Engineer: The target is a bacterial RiboL-PSP-HEPN domain-containing protein, and the binder is a nanobody.

Target sequence: MGLEDWATRVSGARRAAHNVLAKHESAASRIVLLEDLSKHLSGTPVDVQDYFSEAISCLENELYRSGIVLAWAGHFNVFSEVCFQKHEADIRAARPKWAFKDLAELKELVAESQFLTVAKDVKFTTKAKLRILDGQLSQRNQCAHPTLYRPSMNAAIGYVDDMIRQTLVYLPPPSP

Starting nanobody, numbered sequentially along the chain: EVQLVESGGGLVQAGGSLRLSCVASGISDNVFINAWYRQPPGNERDWVATIWVRGTNRADSVKGRFTVSRDNAKNTLYLQMNSLEPEDTATYYCWDFMEKIWGQGTLVTVSS

Folding the sequences together gives this model.
């Protein structure tokens, strides 16, 4: 084995080690940022902050599927509350056969995917954002059902970050 | 143009009560004032109370003393403040989540 062969193998091993360490440092920094970001969730419904706090705790403990499931639940709770508050009459007009008294009954009556579709139909969200939300719901379903899906650390952190930021859109920005 | 107008602020002694109101000026079908925030002198704006479809919630610092309520017919948000303390001194702002706008603010000063 020549010196060039050794140098190539050493360089490859060093690059692989560096990539693993960089991943962990980036993940740790992103989790701290999630904790800081979640502090702005005050004013959300009673249990939404608990869902996001538990989602972050799951990420800290490498429970990535659980983190995704809880983050979706927190986000969808706020999404559905705001959509219903703004568009209850429009939803009833768009779906006259949906018999419900309030949001709680509606959420028991229809699948989350059906809610997302009516949210687009009443123009609470756009076709482009619906496509994103459908993908996010599909990822949650892969985590919640017995499948072979194993999200990467960075995918789970990114998912929770997206859920928090999408939820914060409904709250005032922090003080300047 | 839609603006939110808070009223009911003023100077009050510790232990006293005030009731804040917030109403939209101008014509808009797309107004829903649902939250109170406050900014103490020299500090950042803090969450006080919010109304959602399922109910209300409040910051721990005001539980048992402050009550948020809403008159849907008048599209008016209220904050009943009881047992006021000097720490409650702040400019109080309402927030409309539909238009994503702040009110102008009303000053509450609680003297000891």
């Amino acid at each position: 084995m020549g010196l060039e062969d050794w140098a190539t193998r050493v360089s490859g091993a060093r690059r692989a080690a560096h990539n693993v360490l960089a991943k962990h440092e980036s993940a740790a920094s992103r989790i701290v940022l999630l904790e800081d970001l979640s502090k702005h969730l005050s004013g959300t419904p009673v249990d939404v902050q608990d869902y996001f706090s538990e989602a972050i705790s799951c990420l800290e403990n490498e429970l990535y599927r659980s983190g995704i499931v809880l983050a979706w639940a927190g986000h969808f709770n706020v999404f559905s509350e705001v959509c219903f508050q703004k568009h209850e009459a429009d939803i009833r007009a768009a779906r006259p056969k949906w018999a419900f008294k309030d949001l709680a009954e509606l959420k028991e009556l229809v699948a989350e995917s059906q809610f997302l579709t009516v949210a687009k139909d009443v123009k609470f969200t756009t076709k482009a954002k619906l496509r994103i939300l459908d993908g996010q719901l599909s990822q949650r379903n892969q985590c919640a059902h017995p499948t072979l899906y194993r999200p990467s650390m960075n995918a789970a952190i990114g998912y929770v970050d997206d859920m928090i930021r999408q939820t914060l859109v409904y709250l005032p920005p922090p003080s300047p | 143009e839609v603006q939110l107008v808070e009223s009911g602020g003023g100077l009050v002694q510790a232990g006293g009560s005030l009731r804040l109101s917030c109403v939209a000026s101008g014509i808009s079908d797309n107004v829903f004032i649902n939250a109170w925030y406050r900014q103490p002198p020299g500090n950042e704006r803090d969450w006080v109370a919010t109304i959602w479809v399922r109910g209300t919630n409040r910051a721990d610092s005001v539980k048992g003393r402050f009550t948020v309520s809403r008159d849907n017919a008048k599209n008016t948000l209220y904050l009943q403040m009881n047992s006021l303390e000097p720490e409650d001194t702040a400019t109080y702002y309402c927030w409309d989540f539909m238009e994503k706008i702040w009110g102008q603010g009303t000053l509450v000063t609680v003297s000891s």

Analyst: Every structure and outcome here comes from a structure prediction model, with no binding measurements behind it.

Engineer: The first step is N57T, in the nanobody's CDR2. What happens?

Analyst: Predicted binding is essentially unchanged. N57 hydrogen-bonds to the backbone of target T44, whereas threonine bonds to neighbouring G43 and rests against P45. Binder W52 also picks up target V78, while binder F97 loses Q85. Either small polar side chain seems able to serve this target loop. The starting design remains the parent.

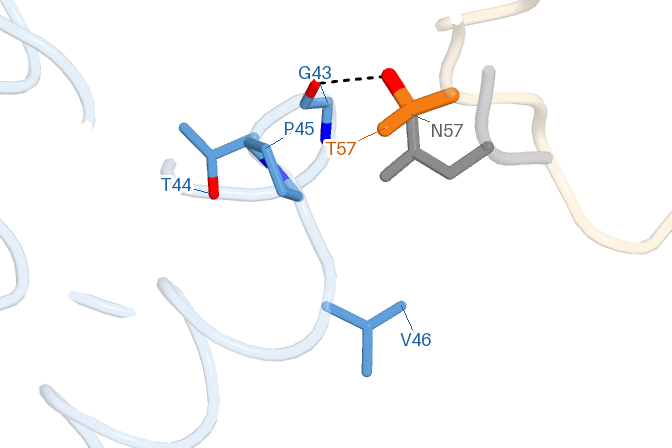
N57T beside target G43, T44, P45 and V46, with the old side chain in gray, the new one in orange and target residues in blue. Only one of the repeated predictions is pictured each time, with dashes for its possible hydrogen bonds; the text goes by what most predictions agree on, which may be fewer bonds.

Engineer: What about F32R, R54F and M98F together, one in each CDR?

Analyst: The modelled interaction gets much weaker, and the nanobody has no reliable placement. In the parent, F32 lies against target Q85, M98 lies against K86, and R54 forms salt bridges with D47 and E81. With all of these altered at once, no single substitution can be blamed. None is kept.

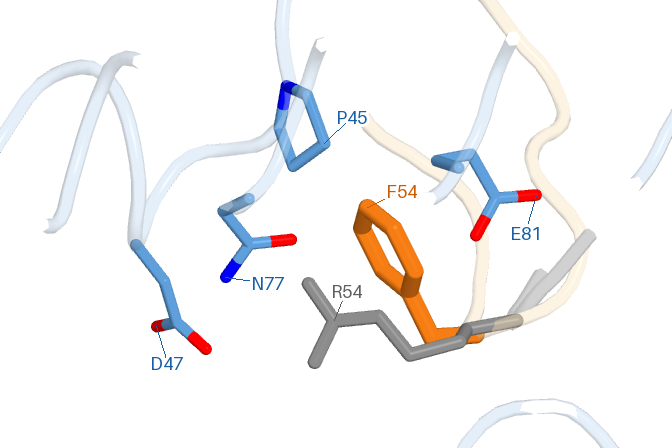
R54F with target P45, D47, N77 and E81.

Engineer: How does D29A in CDR1 fare?

Analyst: Predicted affinity stays about level. Neither aspartate nor alanine makes lasting contact with the target, so the negative charge appears dispensable here. The parent stays as it is.

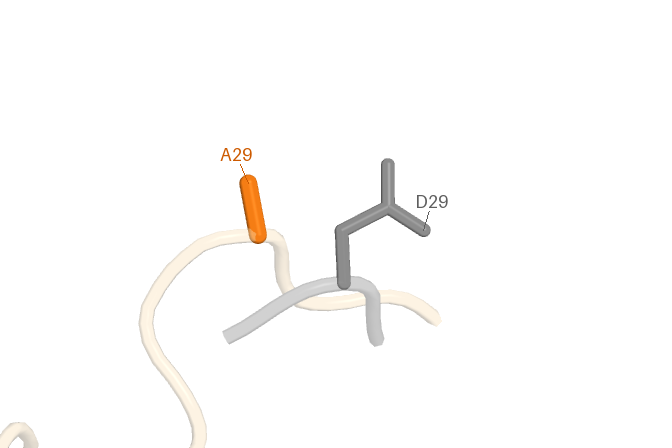
D29A, with no target residue near enough to show.

Engineer: And R54F by itself?

Analyst: Predicted binding is sharply reduced, with no dependable pose. Arginine pairs with target D47 and E81 and hydrogen-bonds to N77, none of which a phenyl ring can do. In this pose, the acidic patch probably needs that polar partner. The substitution is dropped. It would suffice to explain the earlier triple's result, which leaves the effects of F32R and M98F unresolved.

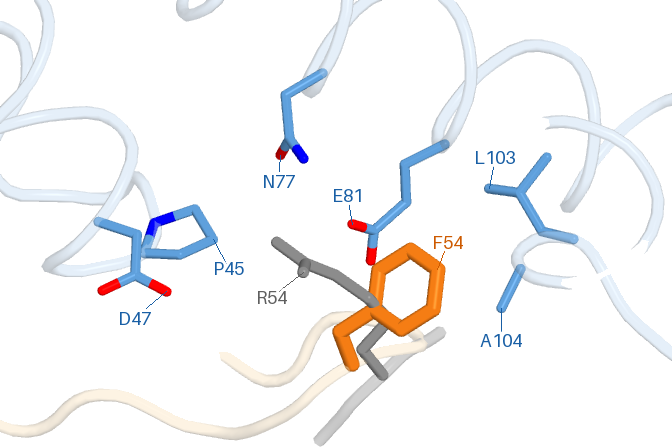
R54F among target P45, D47, N77, E81, L103 and A104.

Engineer: What does T50Q do in CDR2?

Analyst: It lowers predicted affinity, and the model no longer settles on a pose. T50 just grazes target G43. Glutamine is longer and may not fit so close to the target's backbone, though there is no trustworthy structure to confirm that. Threonine stays.

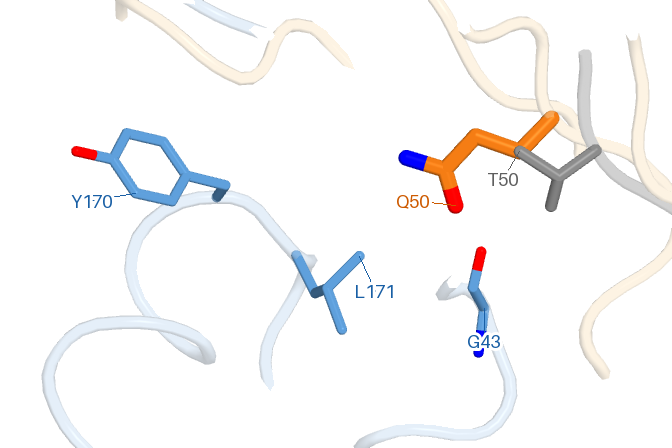
T50Q near target G43, Y170 and L171.

Engineer: Next is K100R, in CDR3.

Analyst: The modelled interaction is about as strong as before. Lysine hydrogen-bonds to the backbone of target V169, and arginine reaches the backbone of L171 as well. Both offer donors suited to backbone carbonyls, but the wider reach brings no clear benefit. The parent keeps lysine.

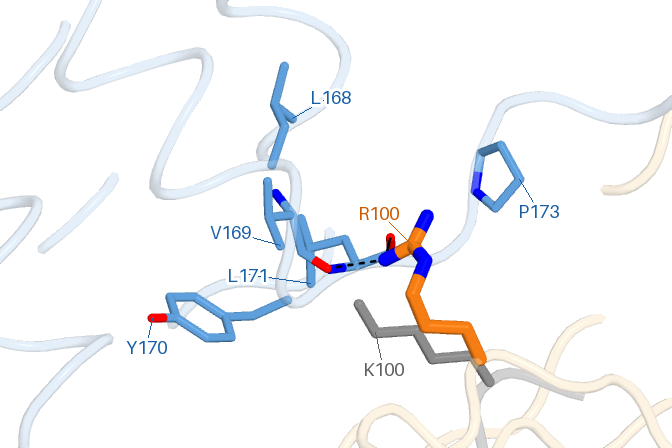
K100R beside target L168, V169, Y170, L171 and P173.

Engineer: Does T56S in CDR2 make a difference?

Analyst: Predicted binding is more or less unchanged. The substitution removes a methyl group at a position where neither residue steadily engages the target. We continue from the starting design.

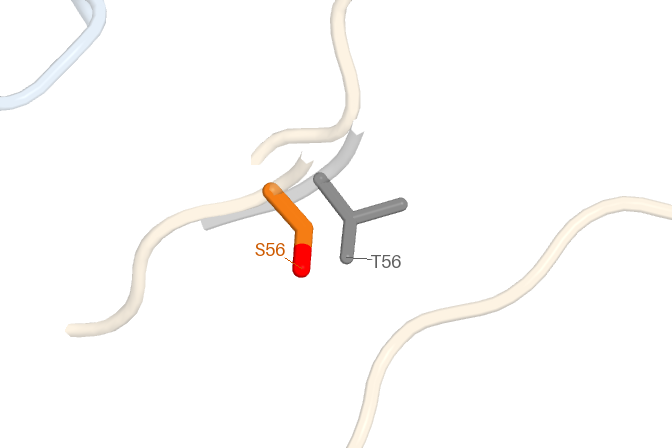
T56S, with no target residue within drawing range.

Engineer: What comes of I33F in CDR1?

Analyst: Predicted affinity is higher. Neither isoleucine nor phenylalanine holds a steady contact with the target, so the effect looks indirect. The backbone of binder D29 now hydrogen-bonds to target K86, binder F32 leans on K86 too, and framework E44 meets target S175, although binder F97 loses Q85. The larger ring may adjust how CDR1 sits. This design becomes the parent.

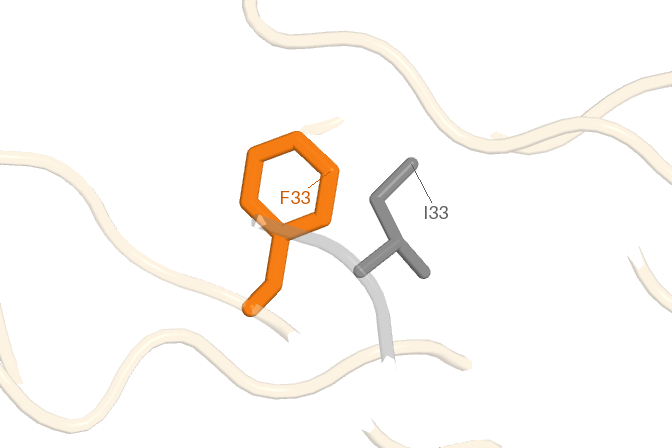
I33F, with no target residue close enough to appear.

Engineer: On that parent, what about D29S and F32D in CDR1, plus N57T?

Analyst: The modelled interaction becomes far weaker, leaving no credible pose. In the parent, F32 covers target V82, Q85 and K86, the D29 backbone bonds to K86, and N57 engages T44 and P45. Replacing an aromatic ring with a charge beside a valine is a plausible cause, especially as N57T was tolerated earlier, but F32D is not isolated. All three are discarded.

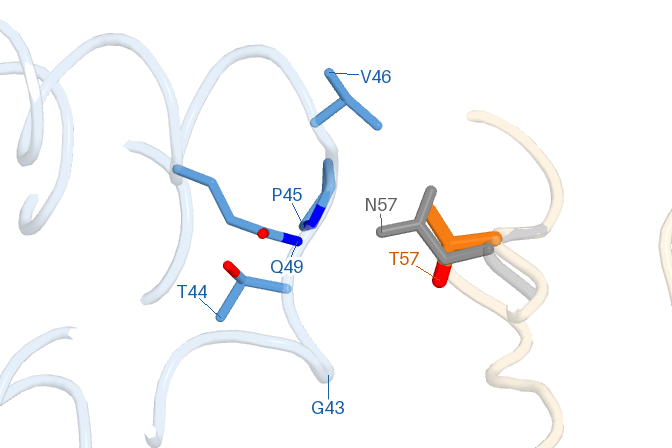
N57T with target G43, T44, P45, V46 and Q49.

Engineer: Now take D29G, V53L and F97W, spread across the CDRs.

Analyst: Predicted binding is reduced. G29 lacks the backbone bond to target K86. L53 preserves valine's contacts with target E81, Q85 and L103, while W97 keeps V82 and Y170 but loses F124. Binder I51 also gives up its backbone bond to Q85, and W52 loses V78. A floppier CDR1 or the bulkier side chains could be responsible; this step cannot separate them. The parent is unchanged.

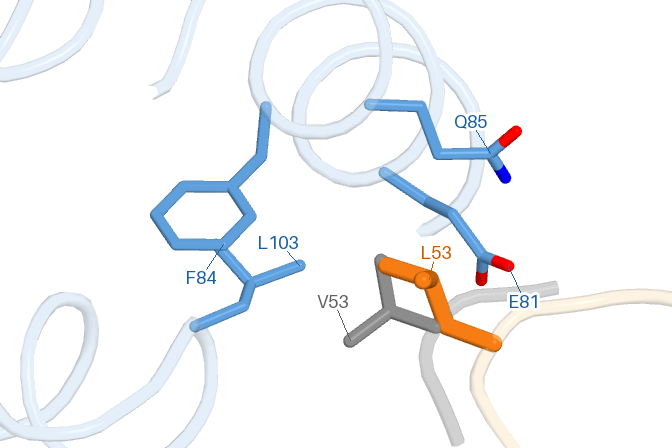
V53L next to target E81, F84, Q85 and L103.

Engineer: What does V53H do on its own?

Analyst: Predicted affinity is much lower. Histidine still touches target E81 but loses the backbone bond to it, along with the contacts to Q85 and L103. Binder F32, I51 and W52 shed contacts too, and new ones from M98 to V82 and K100 to V169 do not compensate. Since leucine retained the local contacts, this spot seems to suit an aliphatic side chain better than a polar ring. Valine stays.

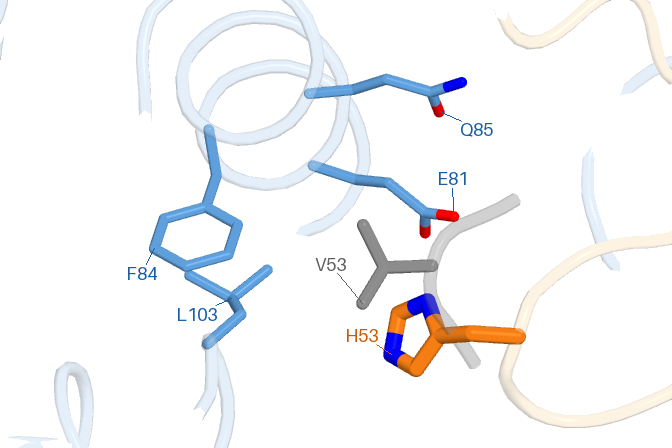
V53H next to target E81, F84, Q85 and L103.

Engineer: How about M98L, in CDR3?

Analyst: The modelled interaction gets weaker. Leucine lies against target K86 just as methionine does, but binder F32 loses its hold on that lysine. The branched side chain may fit less easily in this particular arrangement, though the contacts say little more. It is not carried forward from this step.

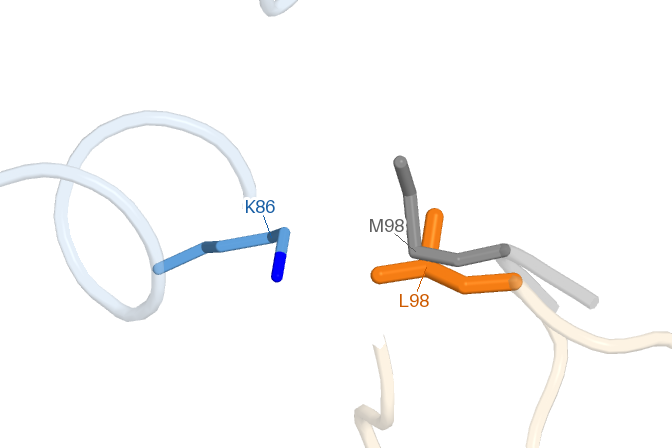
M98L beside target K86.

Engineer: And N30H, in CDR1?

Analyst: Predicted binding is reduced. Asparagine and histidine both only brush target K86, and the one other difference is added contact between binder R54 and target E81. The contacts do not explain the decline. The parent keeps N30.

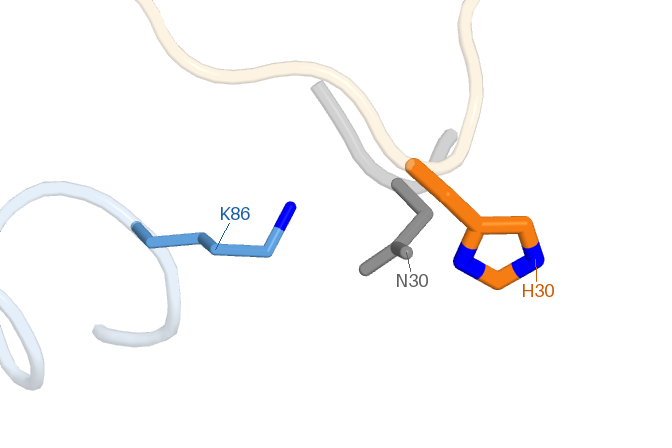
N30H beside target K86.

Engineer: What happens with R54K?

Analyst: Predicted affinity falls steeply, even though the charge is conserved. Arginine lies along target P45, bridges D47 and E81, and bonds to N77. Lysine keeps none of this and ends up near the like charge of target K107, while binder I51 loses its bond to Q85. In this pose, arginine's broad guanidinium group apparently spans partners that a single amine cannot. R54 is retained.

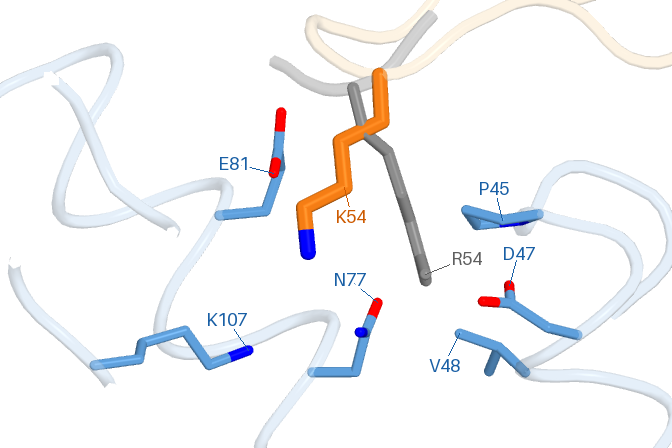
R54K among target P45, D47, V48, N77, E81 and K107.

Engineer: Then D29A and N34M in CDR1, together with M98L?

Analyst: Predicted binding is improved, and the pose shifts. A29 and M34 have no steady target contacts, giving up the hydrogen bonds of D29 to K86 and N34 to Q85. L98 now nestles against target V82, Q85 and K86 and bonds to K86 through its backbone. Binder F33 comes into contact with target P45, E81 and V82. Meanwhile, binder F32 loses K86, I51 loses Q85 and W52 loses T44.

Releasing polar contacts may let the nanobody settle where its hydrophobic side chains fit better. M98L alone was unfavorable, D29A was neutral on the starting design, and N34M never appears alone, so the credit belongs to the combination. This is the new parent.

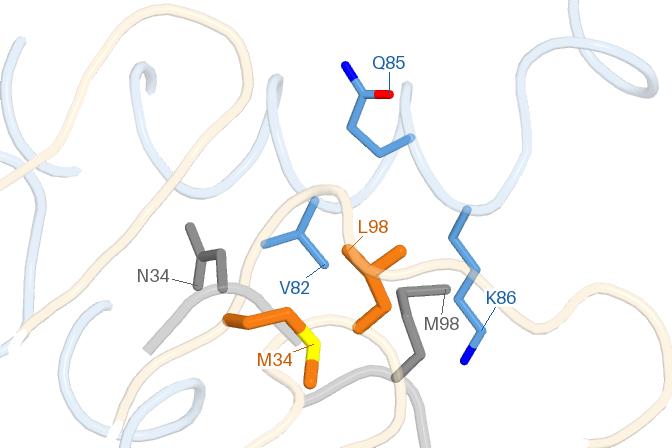
M98L and N34M with target V82, Q85 and K86, the old binder overlaid on the new pose.

Engineer: What does R54G do on this parent?

Analyst: The modelled interaction gets stronger. After the shift, R54 has left the acidic patch and merely skims target A104, so there are no salt bridges to lose. Glycine makes no lasting contact, and binder V53 lets go of Q85. The contacts offer no direct reason for the gain, but shedding a long, unpaired charge or freeing the CDR2 backbone might help. A residue's value evidently depends on the pose. R54G joins the parent.

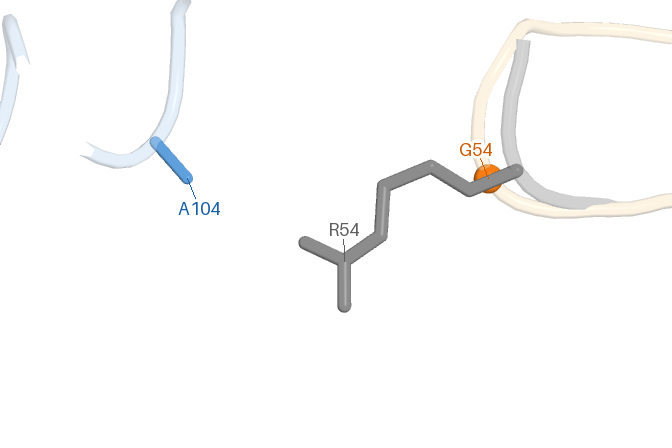
R54G near target A104.

Engineer: And L98F, in CDR3?

Analyst: Predicted affinity is far lower, and no convincing pose emerges. Leucine fits against target V82, Q85 and K86, with its backbone bonded to K86. A larger, rigid ring probably cannot occupy that space without disturbing the fit. Leucine stays.

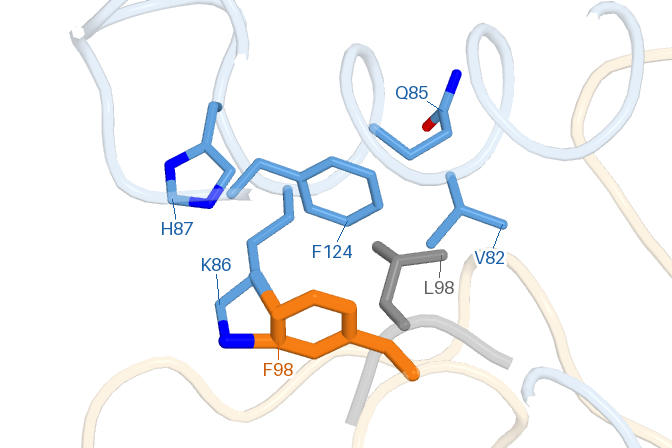
L98F among target V82, Q85, K86, H87 and F124.

Engineer: Which design comes out best overall?

Analyst: The one carrying D29A, I33F, N34M, R54G and M98L. Its predicted binding is greatly improved over the start, and its interface is modelled with confidence.

Final sequence: EVQLVESGGGLVQAGGSLRLSCVASGISANVFFMAWYRQPPGNERDWVATIWVGGTNRADSVKGRFTVSRDNAKNTLYLQMNSLEPEDTATYYCWDFLEKIWGQGTLVTVSS

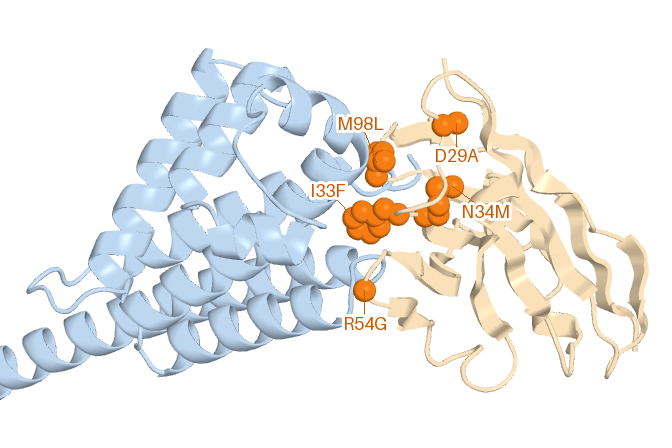
The whole final complex, with the target in pale blue, the binder in pale orange and side chains that differ from the start as orange spheres.

Engineer: So what does this target want from a binder?

Analyst: The predictions favor hydrophobic and aromatic side chains over three neighbouring areas, supported by backbone hydrogen bonds. On the target helix from E81 to K86, binder F33 covers E81 and V82, F32 meets Q85, and the aliphatic L98 fits against V82, Q85 and K86. Binder E99 adds a salt bridge to K86.

Along target S42 to P45, binder W47 covers S42 and G43, F33 and W52 meet P45, and the small, polar T50 bonds to the G43 backbone. At target Y170 to P172, the binder presents the rings of Y37, W95, F97 and W102, with W95 also bonding to the Y170 backbone and E44 touching nearby S175.

The predictions disfavor glutamine at binder position 50 and phenylalanine at 98, as well as histidine at 30 or 53, both tried only before the shift. At position 54, they favor arginine over lysine or phenylalanine while it reaches target D47 and E81, and glycine over arginine once the pose carries it away from them.